User: How does this starting minibinder sit on its target, the CRISPR-associated endoribonuclease Cas2 from Syntrophoarchaeum?

Starting design: SLVRELLEQTPGKGPSAITEAAEQLVAAGVPEAQVEKEAEAFYAQKRAELKANSKGMSAEEVEANYQYLMDDLDHFLDRVKLTLRKKRRRQQ

Target: MKNDRLIFVAYDIKDDKIRTKVSRRLVYYGLVRVQFSLFRGYIPTKDKTILEEELRELVDESKDKIHIIELCKVCKDKIRTIGDVPPPTPQHLIV

Here is the predicted structure of the unmutated complex.
């Protein structure tokens, strides 16, 4: 997508139920899990803002940490990967 | 109902369509409890329709669609609450 941003989301969430809900929401927005607590994918800029608002509501800011990292198109070529990691793909909801 | 009408327009359009539906319902002044009750009923009907119309689908396909409906409802309800909180903050 022309206006999609490559996004990484890394988190450290203590409560198991909150952690599961966060991971499901990241998949719902089209991100793919690449490590236990690291998700990656392309989402529209509008969706990034909406997702950030929703994640802030889901977590306990006193205990939990989330990093949302947006990369420009040229910066994605500088990502280095060790190990077998799936490539990012845009998600389209199919029903 | 307005809740049903707006939610029926969201399939296949991604998370932003759910967000727009929630924002429109809050702006229209529909009480939160009514929105929640009607949304739960809407998705319960969609799940029942999925079960009734699952002939020819693998068990994996049925489960994936069921999970998507549950995630849709969860996202919608969270968005309604968030939208109401944002509205209260602006009125302060």
């Amino acid at each position: 997508m022309k206006n999609d941003r490559l996004i990484f989301v890394a988190y450290d969430i203590k409560d198991d139920k909150i952690r599961t809900k966060v991971s499901r929401r990241l998949v719902y927005y089209g991100l793919v899990r690449v490590q236990f607590s690291l998700f990656r994918g392309y989402i529209p800029t509008k969706d990034k803002t909406i997702l950030e608002e929703e994640l802030r509501e889901l977590v306990d800011e006193s205990k939990d940490k989330i990093h949302i990292i947006e990369l420009c198109k040229v910066c994605k070529d500088k990502i280095r990967t060790i190990g077998d990691v799936p490539p990012p793909t845009p998600q389209h909801l199919i029903v | 109902s307005l809740v049903r009408e707006l939610l029926e327009q969201t399939p296949g359009k991604g998370p932003s369509a759910i967000t727009e539906a929630a924002e429109q319902l809050v702006a229209a002044g529909v009480p939160e409890a009514q929105v929640e009750k009607e949304a739960e009923a809407f998705y319960a009907q969609k799940r029942a329709e999925l079960k009734a119309n699952s002939k020819g689908m693998s068990a994996e396909e049925v489960e994936a669609n069921y999970q998507y409906l549950m995630d849709d409802l969860d996202h919608f309800l969270d968005r309604v609450k968030l939208t109401l909180r944002k509205k209260r903050r602006r009125q302060q």

Advisor: All structures and outcomes here are computed predictions, not laboratory measurements. The binder lays helix 4 across the target. Its Asp74 and Asp78 pair with target Lys21 and Arg25, while its Arg79, Arg85 and Lys86 meet an acidic patch of Glu53, Glu54 and Glu57. Binder Tyr68, Asp71, Asp72 and His75 gather around target Tyr28, joined by Pro15 from helix 2.

User: What happens if the binder takes Glu20Lys and Asp71Asn?

Advisor: Predicted affinity decreases sharply. Glu20 in helix 2 normally pairs with target Lys46, and Asp71 rests against target Tyr28. Facing lysines may repel, but the variant cannot be placed reliably, and either mutation could contribute.

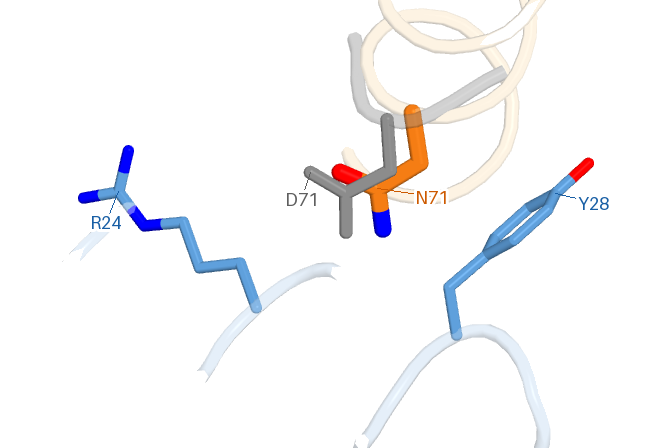
Asp71Asn beside target Arg24 and Tyr28, with the old side chain gray, the new one orange and target residues blue. In every panel, a dashed line is a polar contact in that particular model; the text counts only contacts that most of the models share.

User: What about Tyr68Phe?

Advisor: The modelled interaction is essentially unchanged, so the starting design remains the baseline. Tyrosine touches target Tyr28, Leu93 and Val95, whereas phenylalanine holds no consistent contact. The hydroxyl appears dispensable.

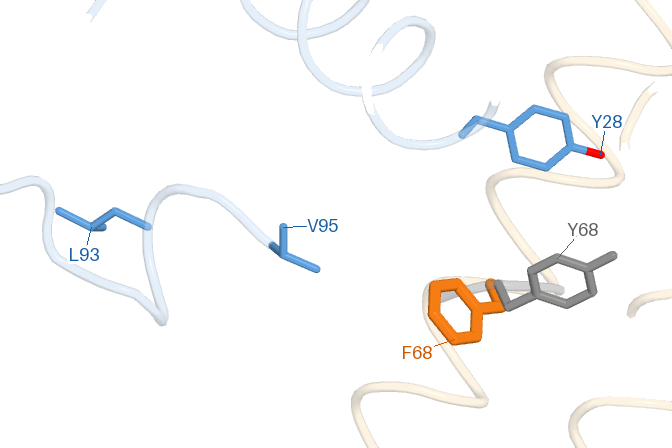
Tyr68Phe with target Tyr28, Leu93 and Val95.

User: And Pro11Trp with Pro15Tyr?

Advisor: This variant is far less likely to bind, by the model. Loop residue Pro11 has no regular partner, but Pro15 nestles against target Tyr28 and Tyr29. Tyrosine may be too bulky there, though no dependable arrangement emerges to check this.

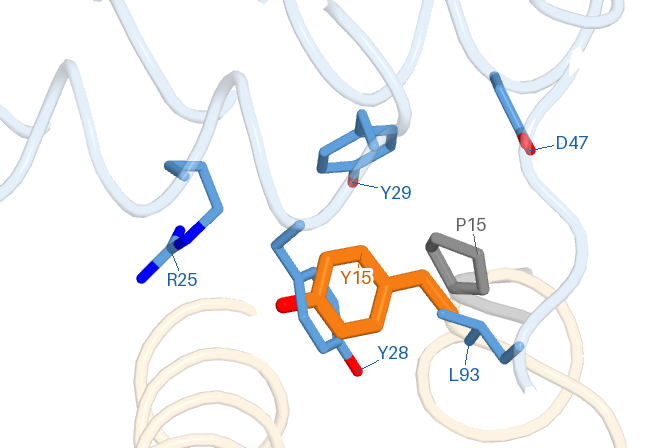
Pro15Tyr overlaid on the baseline pose, near target Tyr28, Tyr29 and Asp47.

User: How does Asp74Asn fare?

Advisor: It underperforms badly in silico. Aspartate forms salt bridges with target Lys21 and Arg25, and with asparagine the binder's placement becomes uncertain. The two side chains are similar in size, so the negative charge is probably what matters.

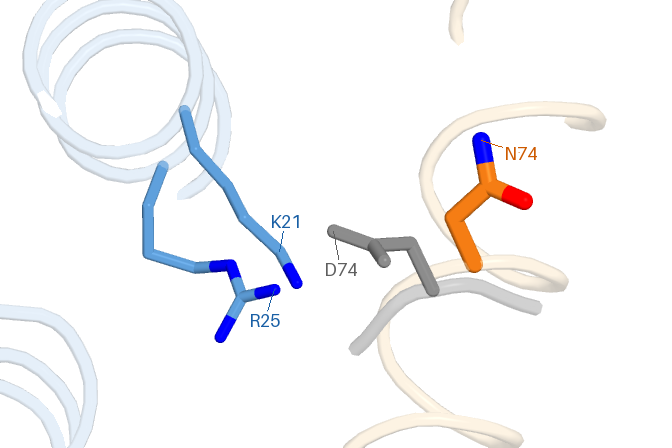
Asp74Asn with target Lys21 and Arg25.

User: What does Leu82Arg do?

Advisor: The modelled interaction gets weaker. This helix 4 leucine lies against target Glu53 and Glu57. Arginine forms a salt bridge with Glu57, but the binder shifts. Helix 2 gains contacts with target Lys46 and Asp47, while binder Asp74 loses its bridges, a cost that may outweigh the gains.

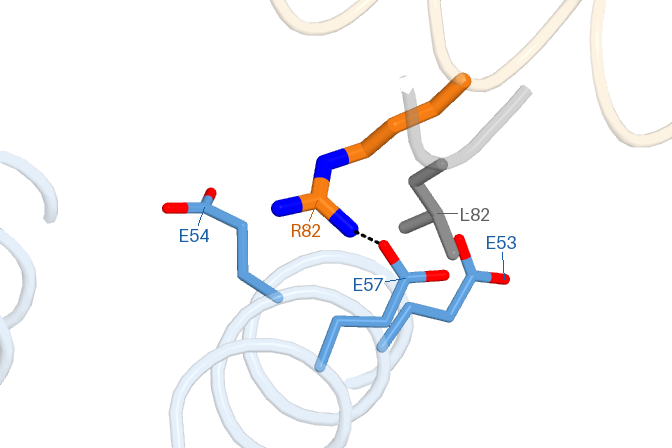
Leu82Arg with target Glu53, Glu54 and Glu57.

User: Suppose Gln67Gly comes with Asp74Pro?

Advisor: Predicted affinity decreases steeply, with no clear binding position. The mutations remove Gln67's hydrogen bond to target Arg24 and the charge facing target Lys21 and Arg25. Glycine and proline could also destabilize helix 4.

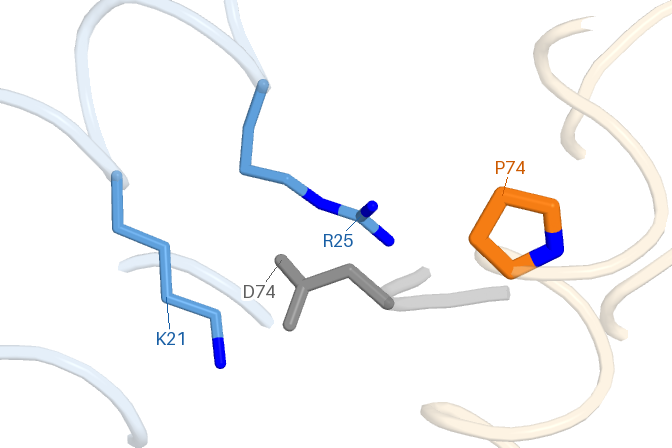
Asp74Pro with target Lys21 and Arg25.

User: What about Ser16Ala with Asp72Glu?

Advisor: The pair outperforms the start in silico and becomes the baseline. In helix 2, serine only grazes target Lys46 and Asp47, whereas alanine settles against Lys46. Glu72 keeps aspartate's packing and hydrogen bond with target Tyr28. Binder Pro15 also reaches Asp47, and binder His75 loses its hydrogen bond to Tyr28. Both new residues favor helices, which may help, but neither can be credited alone.

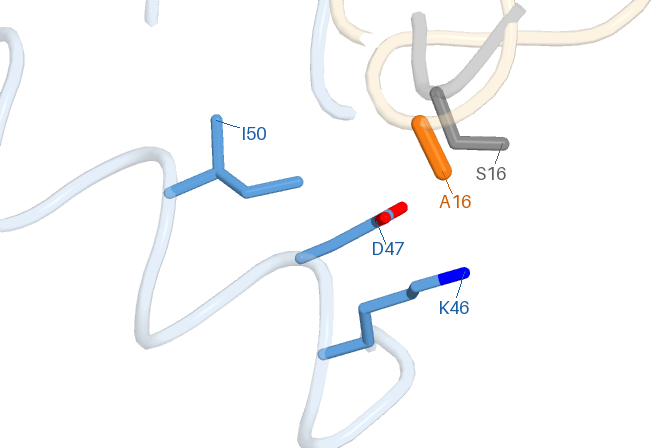
Ser16Ala with target Lys46, Asp47 and Ile50.

User: How do Tyr68Met and Arg79Thr compare with that baseline?

Advisor: By the model, binding is much less likely, and the complex is poorly defined. In the baseline, Tyr68 touches target Tyr28 and Gln91, and Arg79 pairs with target Glu53 and Glu54. Losing the ring, the charge or both could be responsible.

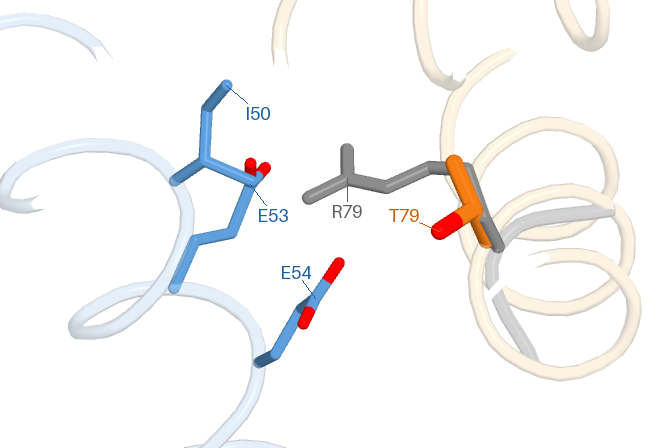
Arg79Thr overlaid on the baseline pose, near target Ile50, Glu53 and Glu54.

User: And Asp71Asn alone?

Advisor: Predicted affinity decreases. Asparagine still touches target Tyr28 and adds Arg24, so lost packing is no explanation. A negative charge may simply suit that arginine's neighborhood better.

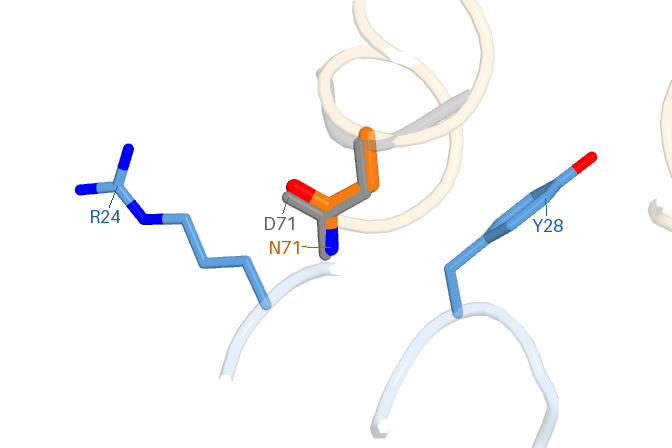
Asp71Asn with target Arg24 and Tyr28.

User: What comes of Gln67Asp plus Asp78Tyr?

Advisor: The modelled interaction gets much weaker, leaving no trustworthy placement. Gln67 only brushes target Arg24 in this baseline, while Asp78 bridges target Lys21 and Arg25. Replacing that acid with a bulky neutral ring is a plausible cause, though it is not isolated.

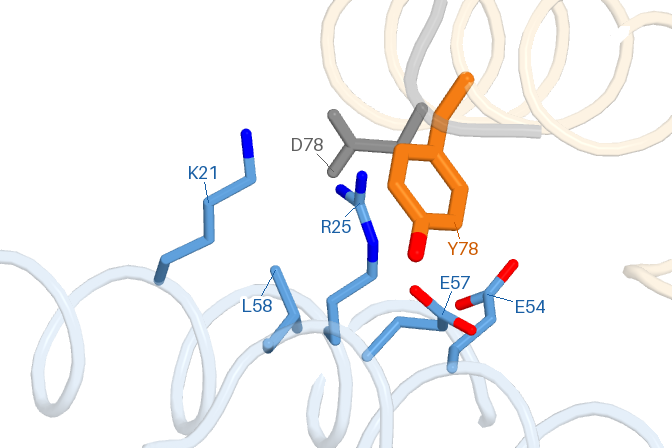
Asp78Tyr with target Lys21, Arg25 and Glu54.

User: How about Glu72Met?

Advisor: It underperforms the baseline in silico. Methionine stays against target Tyr28 without glutamate's hydrogen bond, while binder His75 regains its own bond to that tyrosine. The site may prefer an acidic side chain, though the bond itself need not be the reason.

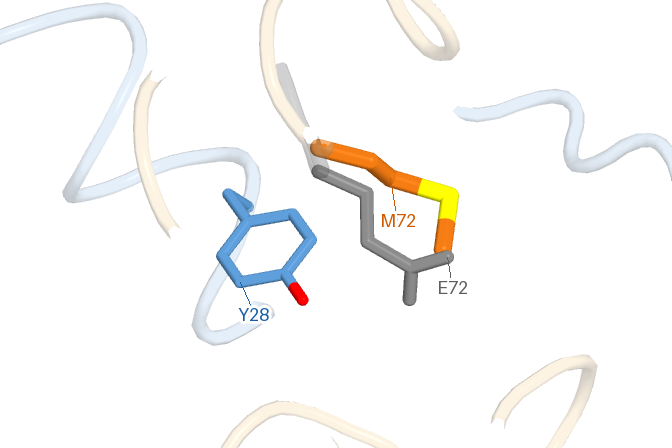
Glu72Met with target Tyr28.

User: What does Tyr68Thr do?

Advisor: It brings a large decrease in predicted affinity. Threonine keeps neither of tyrosine's contacts, target Tyr28 and Gln91. Binder Ala16 also leaves target Lys46, and binder Glu72 loses its hydrogen bond. Since phenylalanine is tolerated, an aromatic ring seems to matter, although direct contacts do not distinguish the two replacements.

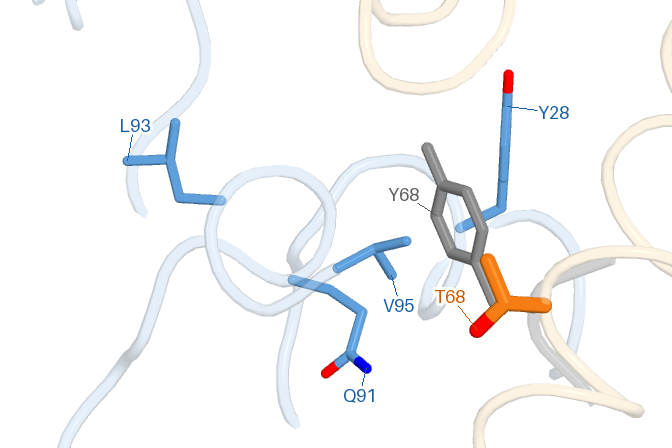
Tyr68Thr with target Tyr28, Gln91, Leu93 and Val95.

User: And Ala16Arg with Ala64Glu?

Advisor: This variant is less likely to bind, by the model. Arg16 keeps the contact with target Lys46 and adds a salt bridge to Asp47, while position 64 in helix 4 has no lasting partner either way. Binder Thr19 gains target Ile50, but binder Asp71 loses target Tyr28. The larger arginine may disturb the fit, though Glu64 could also contribute.

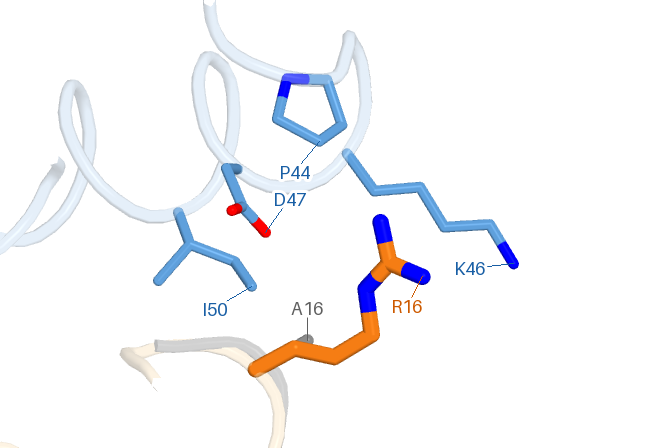
Ala16Arg with target Lys46, Asp47 and Ile50.

User: What about Met57Val with Asp74Arg?

Advisor: The modelled interaction becomes far weaker, and the binder finds no convincing position. Loop residue Met57 has no stable contact in the baseline. Arginine at 74 would face the positive target residues Lys21 and Arg25, so repulsion is a likely contributor.

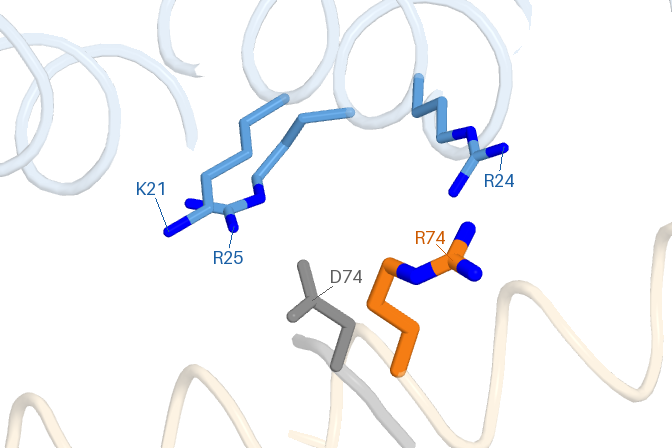
Asp74Arg with target Lys21, Arg24 and Arg25.

User: How does Asn65Ser fare?

Advisor: Predicted affinity increases, and the mutation joins the baseline. This helix 4 asparagine hydrogen-bonds to the backbone of target Ile94. Serine bonds to the backbone of Leu93 instead and fits against His92 and Leu93, perhaps because a shorter side chain lets the target's tail come closer. Binder Glu72 loses its hydrogen bond to target Tyr28, so that bond appears optional.

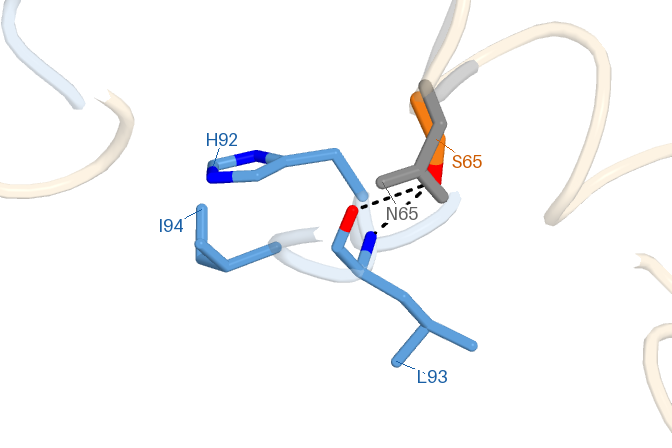
Asn65Ser with target His92, Leu93 and Ile94.

User: And Arg89Lys?

Advisor: It performs about the same in silico and is not carried forward. Both side chains are positive, and neither engages the target consistently from this end of helix 4.

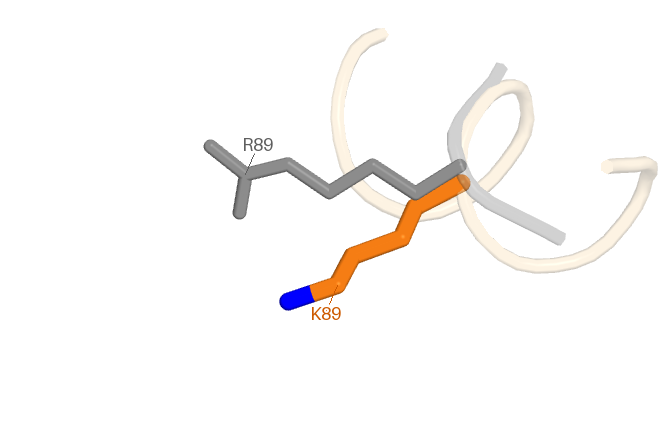
Arg89Lys, with no target residue close enough to draw.

User: What happens with Thr10Val and Glu63Gln?

Advisor: They underperform by a wide margin in silico. Neither Thr10 in helix 1 nor Glu63 in helix 4 has a steady partner. Val10 just skims target Tyr28, and Gln63 stays unengaged. Binder Ile18 and Glu72 gain contacts with Tyr28 while Asp71 loses one, Ala16 leaves target Lys46, and His75 trades its hydrogen bond to target Tyr29 for packing. The effect may be indirect, as these contacts do not clearly explain its size.

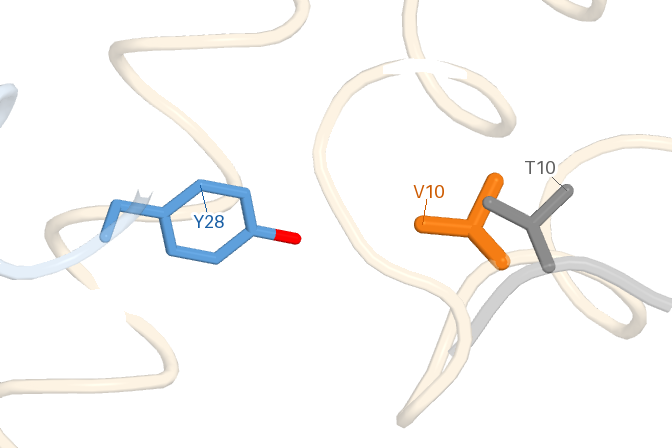
Thr10Val with target Tyr28.

User: Which design comes out best overall?

Advisor: The one carrying Ser16Ala, Asn65Ser and Asp72Glu. It is far more likely to bind than the start, by the model, and its interface is confidently predicted.

Final design: SLVRELLEQTPGKGPAAITEAAEQLVAAGVPEAQVEKEAEAFYAQKRAELKANSKGMSAEEVEASYQYLMDELDHFLDRVKLTLRKKRRRQQ

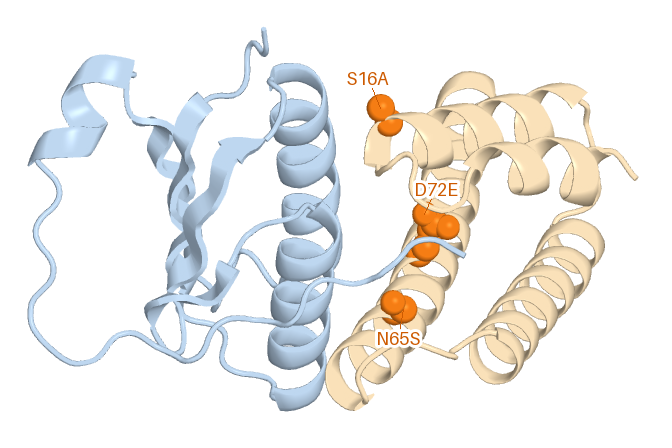
The final complex, with the target pale blue, the binder pale orange and side chains that differ from the start as orange spheres.

User: What does this target want from a binder?

Advisor: The predictions favor a helix that matches two oppositely charged patches. Binder acids at 74 and 78 face target Lys21 and Arg25, with the firmest evidence at 74, and an acid at 71 suits target Arg24. Basic residues at 79, 85 and 86 meet the target's glutamates, although 85 and 86 are never varied, and leucine is preferred over arginine at 82.

Around target Tyr28, the favored binder has an aromatic ring at 68 and an acid at 72, and retains Pro15 and His75. A small serine at 65 suits the target's tail, and alanine at 16 is favored at least alongside Glu72. The predictions argue against neutralizing or reversing the interface acids, removing the ring at 68, or adding bulky residues for an extra salt bridge at the expense of existing contacts.